Biochemist: A proline stands out in a glycine-rich loop of our target, a DUF2218 domain-containing protein from Kribbella. The binder is an antibody Fv, numbered sequentially along each chain.

Target: MPALEAHVETPRADRYRSQLTSHLSHGPGGLQVVSESADELVVDLGTATWTIRSTPDHLILHLEADDPGALEQQSTRVAHRVEQLGRRDSLAVVWAAVG

Starting antibody: VH: EVQLQQSGTVLARPGASVKMSCKASGYTFTNYYMHWVKQRPGQGLEWIGTIYIDLGGLSYNQKFKGKAKLTAVTSASTAYMEVSSLTNEDSAVYYCTRSDIVSPYGMDYWGQGTSVTVSS VL: DVLMTQTPLSLPVSLGDQASISCRSSQSLVESNGITFLEWYLQKPGQSPKLLIYKASDRASGVPDRFSGSGSGTDFTLKISRVEAEDLGVYYCFQSYSGATFGGGTKLEIK

This is the structural model for those sequences.
């Protein structure tokens, strides 16, 4: 299955993952979350699966999809969401192929 | 200036479908979720569902699964709701309303509402 | 399924009175990070609803400071320190912790 991964350096990775958990699992109709734990969030985007892990110094984004076109499209959407959430910390998402 | 402009009043027969629109302006459409809310005459508010315009997800109140269908056309900054198999219970005002994708702690702007009347 | 119970259903007041509206949820609305998913809305006659309070106690932009929200867990209160004519209408609490649910509404009206 095609996959992309990004390692976003930040001392606030736990905070960003927690904010994404809150925003995507709560608020009116937050039902896109597949699973959540203390350090991991899994989100169903329909055409792709988005996994978010946090370590003390990195926010780790994993994206996988059956269709390479869907993977590319969703990588752009996910990157923009994360960069917008973290704009004050100048978060930047740089994808690398997994495999 | 933020605006959510909803389509006009609908008079419909039982069994028909109606598709109503909510055109957004004055802000970046993909930076906000869009929610839909029902209000029957003289009654309270009821959440129908939410479309995550940026990521493409949908969430529905279980009561409205199969009854309401939410879509959006990003290039037109417009959200849509289709309500099918209309009955008198569907006669209501339907609101679109938004919340910020990075601070989703309130529906901070509401459309003017679309009135739907279903009569035999 | 989170139930939201508002009391009273109708609250007659004189202008200048303090008003207090209660909202109770069937389960806690507080996430582990401390955020409370409780909002208050006002719908004036013939108008769309308007956000007053979010996160149980934070006033939305442009909302006068005579409006205050309080509470935690399952019991929430909206207070209006001095009711003005523009405050009349129906008040709704709203939870978005699990699904989304409006309370039944409280009509603030002149006695």
């Amino acid at each position: 299955m095609p996959a992309l991964e990004a390692h976003v350096e930040t001392p606030r990775a736990d905070r960003y993952r927690s904010q994404l958990t809150s925003h995507l699992s709560h608020g009116p109709g937050g039902l896109q979350v597949v699973s959540e734990s203390a350090d991991e969030l899994v989100v169903d985007l329909g055409t792709a699966t988005w996994t978010i892990r946090s370590t003390p110094d990195h926010l780790i984004l994993h994206l996988e999809a059956d269709d390479p076109g869907a993977l590319e499209q969703q990588s752009t959407r996910v990157a923009h969401r994360v960069e917008q959430l973290g704009r004050r910390d100048s978060l930047a998402v740089v994808w690398a192929a997994v495999g | 200036e933020v605006q959510l402009q909803q389509s006009g009043t609908v008079l419909a027969r039982p069994g028909a479908s109606v598709k109503m629109s909510c055109k957004a302006s004055g802000y970046t459409f993909t930076n906000y979720y869009m929610h839909w809310v029902k209000q029957r005459p003289g009654q309270g508010l009821e959440w129908i569902g939410t479309i995550y315009i940026d990521l493409g997800g949908l969430s529905y109140n279980q009561k409205f699964k199969g009854k309401a269908k939410l879509t959006a056309v990003t290039s037109a900054s417009t959200a849509y709701m289709e309500v099918s198999s209309l009955t008198n219970e569907d006669s209501a005002v339907y609101y679109c309303t938004r919340s910020d994708i990075v601070s989703p702690y309130g529906m901070d702007y509401w459309g003017q509402g679309t009135s739907v009347t279903v009569s035999s | 399924d989170v139930l939201m119970t508002q009391t009273p259903l109708s609250l007659p007041v004189s202008l200048g009175d303090q008003a207090s509206i209660s909202c109770r949820s069937s389960q806690s609305l507080v996430e582990s990070n401390g955020i409370t998913f409780l909002e208050w809305y006002l719908q004036k006659p013939g108008q769309s609803p308007k956000l007053l309070i979010y996160k149980a106690s934070d006033r939305a932009s442009g909302v006068p400071d005579r409006f205050s929200g309080s509470g935690s867990g399952t019991d929430f209160t909206l207070k209006i320190s001095r009711v003005e004519a523009e405050d009349l209408g129906v008040y709704y609490c709203f939870q978005s912790y699990s699904g989304a649910t409006f309370g039944g509404g409280t009509k603030l009206e002149i006695k």

Structural biologist: That proline, P28, lies against both antibody chains, while heavy-chain loops meet the target helix carrying R81. All structures and binding changes here are computed, not observed.

Biochemist: Tell me whether heavy-chain T30I affects binding.

Structural biologist: It seems to: predicted binding improves. In CDR-H1, threonine makes no lasting contact, whereas isoleucine rests against target H80, probably burying more nonpolar surface. This becomes the parent sequence.

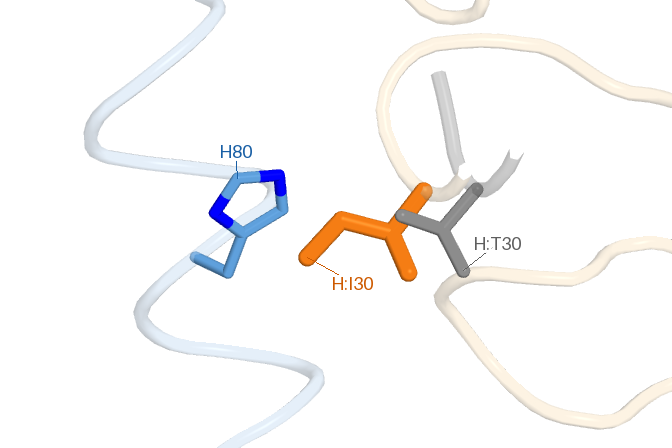
Heavy-chain T30I beside target H80, with the old side chain gray, the new one orange and target residues blue. The close-ups each come from a single predicted structure, whose polar contacts are dashed; a bond that most other predictions lack is treated as absent in the text.

Biochemist: Claim: heavy-chain V102T and the parent sequence bind about equally. True or false?

Structural biologist: True, as predicted. Threonine has nearly valine's shape and keeps this CDR-H3 position against target Q84 and L85. Valine stays.

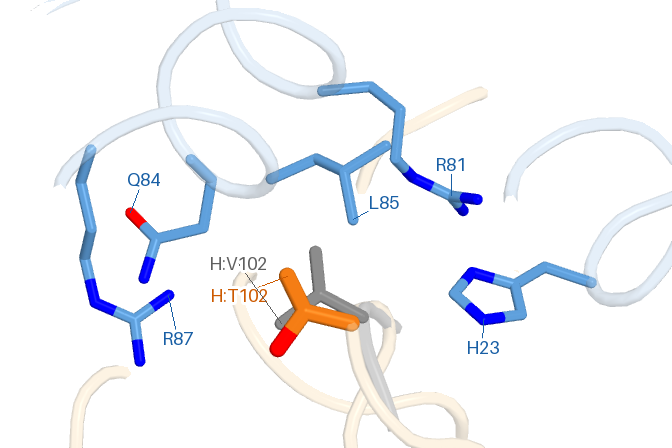
Heavy-chain V102T near target Q84 and L85.

Biochemist: Could you check whether heavy-chain Y105S + light-chain Y97R makes a stronger partner?

Structural biologist: No, a far weaker one in the prediction. Serine loses tyrosine's hydrogen bond to target H23, although nearby CDR-H3 backbone picks that residue up. In CDR-L3, arginine only grazes target H26, which tyrosine held by packing and a backbone hydrogen bond. This pair alone cannot apportion the loss.

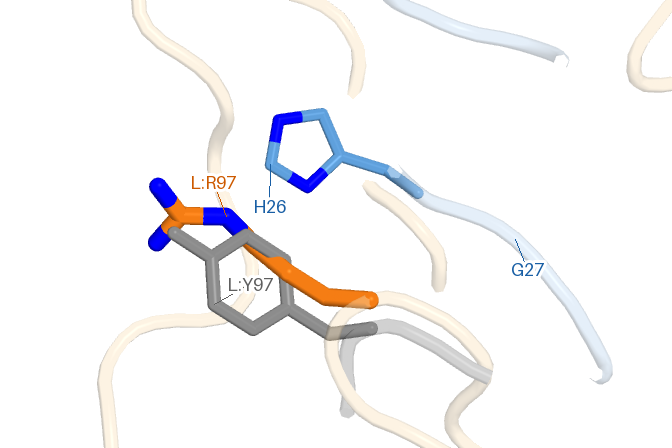
Light-chain Y97R near target H26 and G27.

Biochemist: Does heavy-chain Y52D affect binding?

Structural biologist: It isn't predicted to. In CDR-H2, tyrosine's hydrogen bonds to the backbone of target G29 and G30 give way to a salt bridge with target R81, while heavy-chain Y33 lets go of that arginine. The exchanges may cancel, and tyrosine stays.

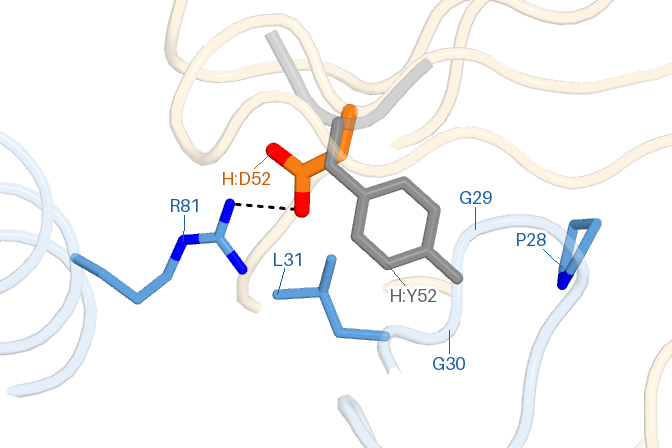
Heavy-chain Y52D with target G29, G30 and R81.

Biochemist: True or false: heavy-chain D54S binds about as well as the parent sequence.

Structural biologist: False; predicted binding is far worse. This CDR-H2 aspartate forms a salt bridge with target R81, and with serine no reliable complex emerges. The charge pair is probably an anchor.

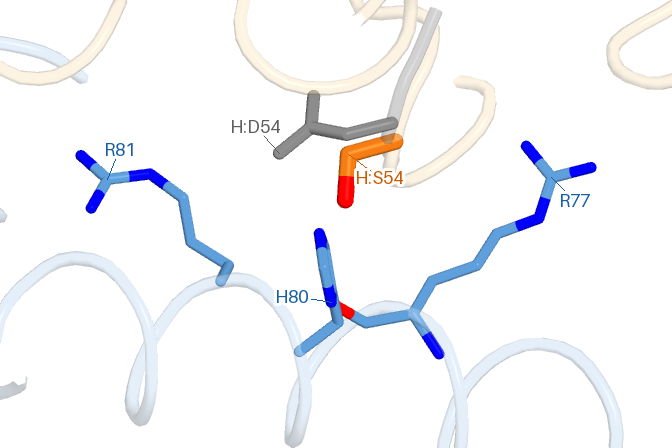
Heavy-chain D54S near target R77, H80 and R81.

Biochemist: Does heavy-chain I101L give a stronger partner?

Structural biologist: No, a weaker one is predicted. In CDR-H3, isoleucine lies against target R81 and Q84, while leucine reaches only R81. Moving the branch outward may spoil the fit.

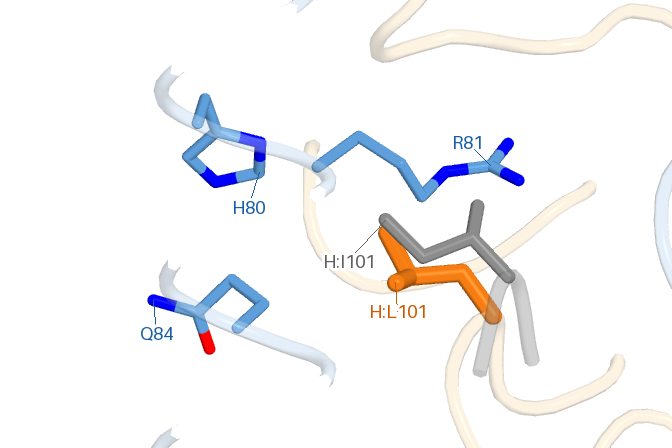
Heavy-chain I101L near target R81 and Q84.

Biochemist: Tell me whether heavy-chain L55F affects binding.

Structural biologist: It seems to: modelled binding weakens. This CDR-H2 leucine nestles among target L31, L45, R77, V78 and R81. Phenylalanine keeps those neighbours and adds target W50, so the contacts don't explain the loss. The ring may be too bulky.

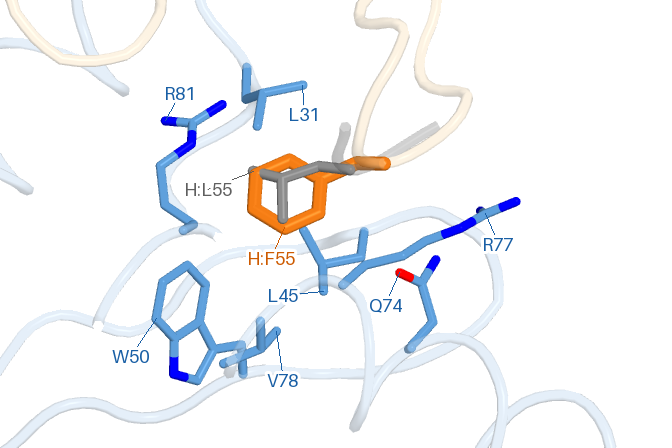
Heavy-chain L55F among target L31, L45, W50, R77, V78 and R81.

Biochemist: Claim: heavy-chain G57V and the parent sequence bind about equally.

Structural biologist: False; the variant is predicted to bind better. Glycine in CDR-H2 hardly reaches target L31, whereas valine sits against both L31 and L45, plausibly covering a hydrophobic patch. Light-chain G99 also gains a backbone hydrogen bond with target G29. The parent sequence now carries heavy-chain T30I + G57V.

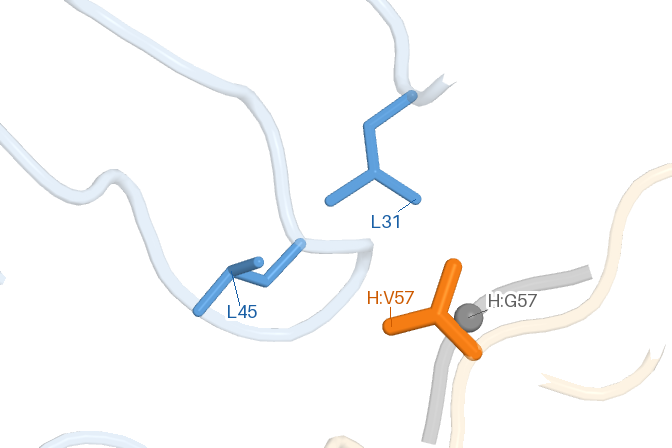
Heavy-chain G57V beside target L31 and L45.

Biochemist: On that background, does heavy-chain V102T make a stronger partner?

Structural biologist: No, an equivalent one by prediction. Threonine again preserves the packing against target Q84 and L85, and its hydroxyl brings no evident benefit. Valine stays.

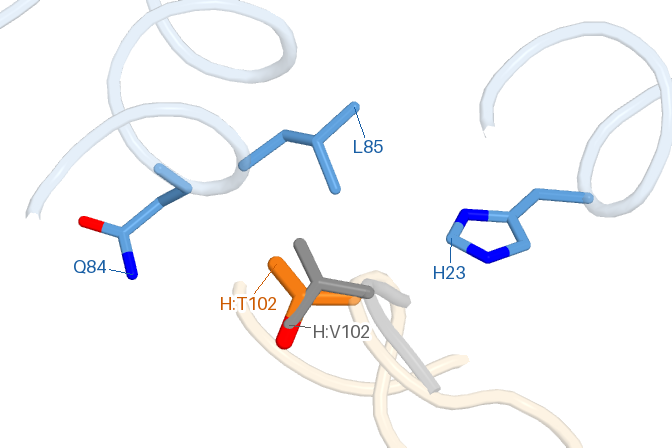
Heavy-chain V102T with target H23, Q84 and L85.

Biochemist: Does heavy-chain I30T + I101V affect binding?

Structural biologist: Not appreciably in the prediction, so neither is kept. Threonine gives up target H80, and valine keeps target R81 but loses Q84. Heavy-chain S59 gains a hydrogen bond to the backbone of target G30, which may compensate. Leucine also loses Q84, so valine may be tolerated because it branches at the beta carbon like isoleucine, though the pairing leaves that uncertain.

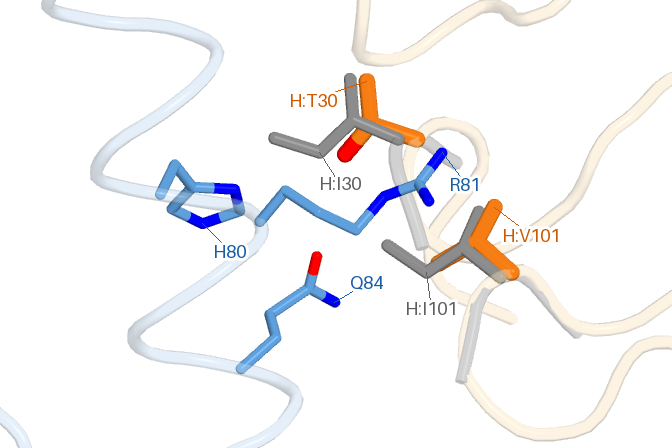
Heavy-chain I30T + I101V near target H80, R81 and Q84.

Biochemist: True or false: heavy-chain V102L binds about like the parent sequence.

Structural biologist: False; it is expected to bind far worse. Leucine keeps target Q84 but loses L85, and heavy-chain I30 and N31 come away from the same helix. Since threonine is tolerated, this spot seems to need a short, beta-branched side chain.

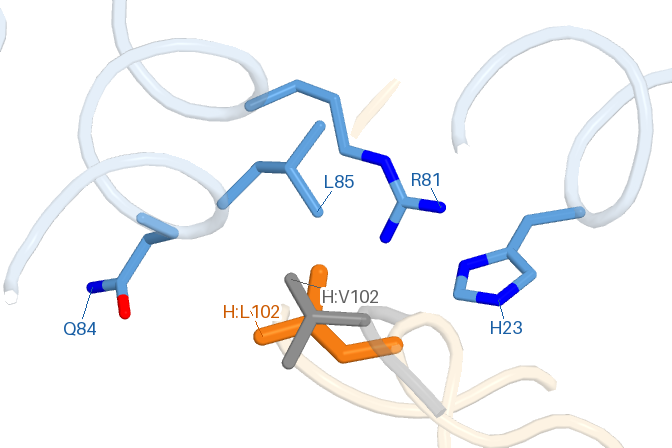
Heavy-chain V102L near target Q84 and L85.

Biochemist: Could you check whether light-chain S96E makes a stronger partner?

Structural biologist: No, a weaker one, as computed. Glutamate keeps this CDR-L3 serine's backbone hydrogen bond with target G27 and its packing against G27 and P28. However, light-chain G99 loses its bond to target G29, and heavy-chain Y52 leaves target G30. A longer, charged side chain may unseat the loop.

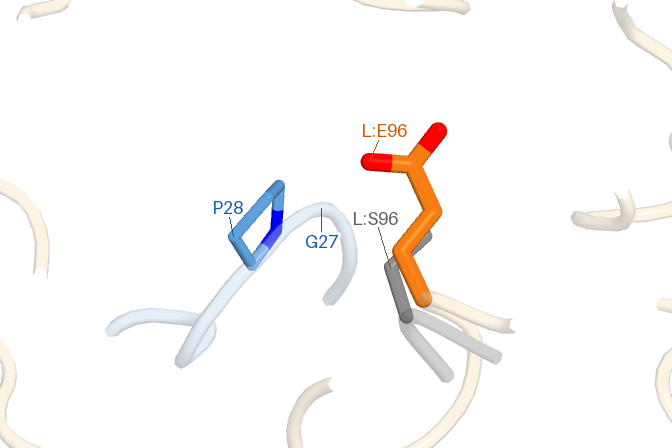
Light-chain S96E beside target G27 and P28.

Biochemist: Tell me whether heavy-chain L55K + light-chain F37Y affects binding.

Structural biologist: It seems to: predicted binding weakens sharply. In the parent sequence, the leucine lies against target R77, V78 and R81, and the CDR-L1 phenylalanine against target H26. The variant has no trustworthy placement. Lysine between arginines could be repelled, but the added hydroxyl may also matter.

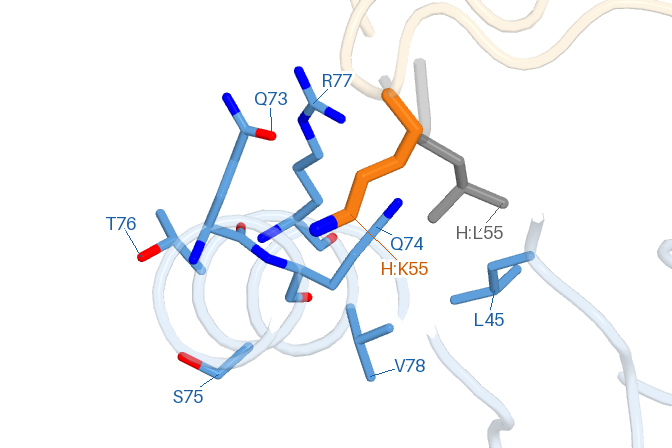
Heavy-chain L55K near target Q74, R77 and V78, with the variant laid onto the parent sequence's pose.

Biochemist: Claim: heavy-chain Y33N + light-chain E31D binds about like the parent sequence.

Structural biologist: False; predicted binding is better. In CDR-H1, asparagine keeps tyrosine's hydrogen bond to target R81 without the ring's packing. In CDR-L1, aspartate still hydrogen-bonds to target S22 and touches H26, but loses glutamate's bond to that histidine. Light-chain S32 and N33 gain hydrogen bonds to target E36 and S18, respectively. Shorter side chains may let CDR-L1 settle closer, though neither mutation can be credited alone. Both join the parent sequence.

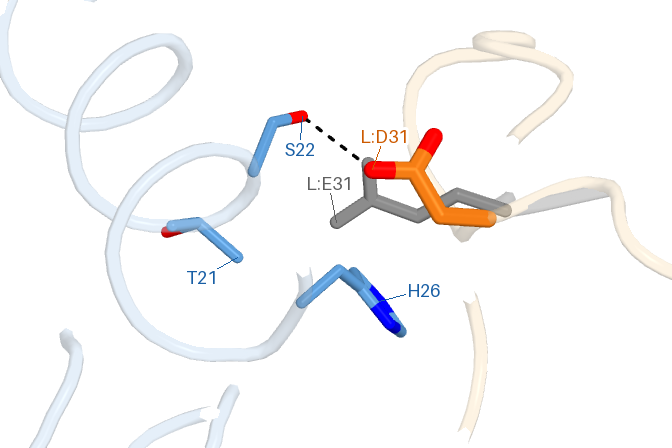
Light-chain E31D near target T21, S22 and H26.

Biochemist: Does heavy-chain Y105W + light-chain G99D give a stronger partner?

Structural biologist: No, a comparable one is predicted, and neither is kept. Tryptophan still lies against target H23 but lacks tyrosine's hydrogen bond, so an aromatic ring may suffice. In CDR-L3, aspartate retains glycine's backbone bond with target G29.

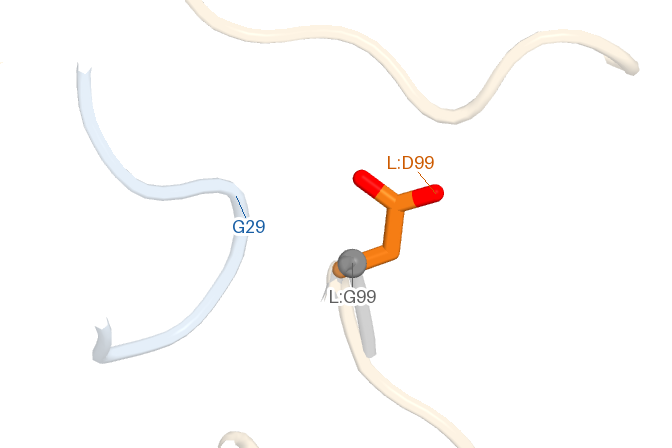
Light-chain G99D beside target G29.

Biochemist: Does heavy-chain L55E + light-chain S32K affect binding?

Structural biologist: It seems to: modelled binding is far weaker. Glutamate hydrogen-bonds to target Q74 but abandons leucine's packing against R77, V78 and R81, and heavy-chain V57 loses target L45. Lysine turns serine's hydrogen bond with target E36 into a salt bridge. I suspect the lost hydrophobic packing, although the mutations aren't separated.

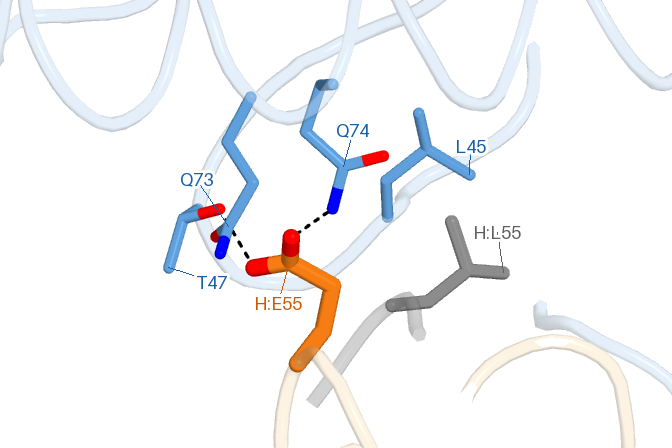
Heavy-chain L55E near target L45 and Q74, with the parent sequence laid onto the variant's pose.

Biochemist: True or false: light-chain Y97R alone binds about like the parent sequence.

Structural biologist: True, by prediction, and tyrosine stays. Arginine keeps the packing and backbone bond with target H26 and adds a side-chain hydrogen bond. That points to heavy-chain Y105S as the likelier cause of the earlier pair's loss, though the background has changed.

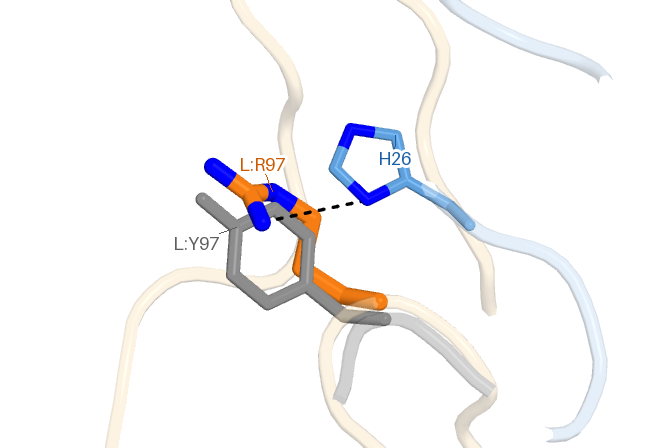
Light-chain Y97R beside target H26.

Biochemist: Could you check whether heavy-chain N31D + G56N makes a stronger partner?

Structural biologist: No, an equivalent one as modelled, so neither is kept. In CDR-H1, aspartate only brushes target H80 and Q84, where asparagine made a hydrogen bond and packed, respectively. In CDR-H2, the new asparagine rests on target R77, which glycine scarcely reached. Gains and losses may balance.

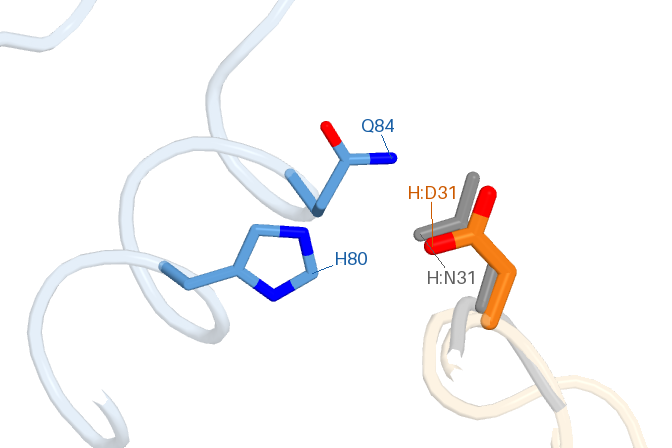
Heavy-chain N31D near target H80 and Q84.

Biochemist: Which design comes out best overall?

Structural biologist: The one with heavy-chain T30I + Y33N + G57V and light-chain E31D. It is predicted to bind far better than the start, with a confidently modelled interface.

Final antibody: VH: EVQLQQSGTVLARPGASVKMSCKASGYTFINYNMHWVKQRPGQGLEWIGTIYIDLGVLSYNQKFKGKAKLTAVTSASTAYMEVSSLTNEDSAVYYCTRSDIVSPYGMDYWGQGTSVTVSS VL: DVLMTQTPLSLPVSLGDQASISCRSSQSLVDSNGITFLEWYLQKPGQSPKLLIYKASDRASGVPDRFSGSGSGTDFTLKISRVEAEDLGVYYCFQSYSGATFGGGTKLEIK

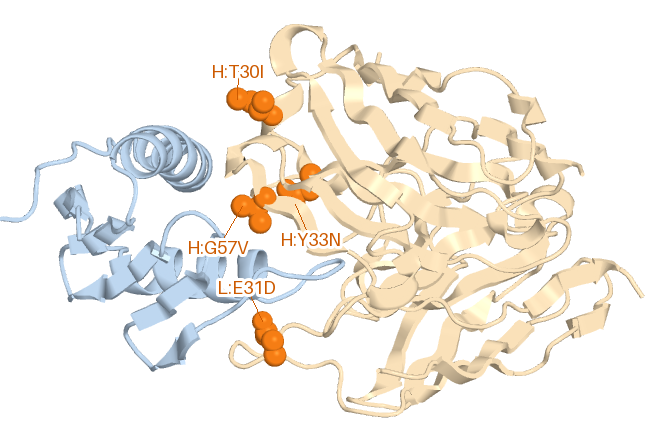
The whole final complex, with the target pale blue, the antibody pale orange and side chains differing from the start as orange spheres.

Biochemist: What does this target want from a binder?

Structural biologist: Along the target's R81 helix, the predictions favor heavy-chain D54 for the salt bridge, leucine at heavy-chain 55, and beta-branched side chains at heavy-chain 101 and 102, the latter short. They also favor valine at heavy-chain 57 over target L31 and L45 and, less firmly, isoleucine at heavy-chain 30 against target H80.

Target P28 stays cradled by both chains, with small light-chain S96 alongside, and target H23 seems to prefer an aromatic ring at heavy-chain 105. Heavy-chain N33 and light-chain D31 are favored as a pair.

The predictions argue against removing the charge at heavy-chain 54, phenylalanine or probably any charge at heavy-chain 55, leucine at heavy-chain 101 or 102, and glutamate at light-chain 96.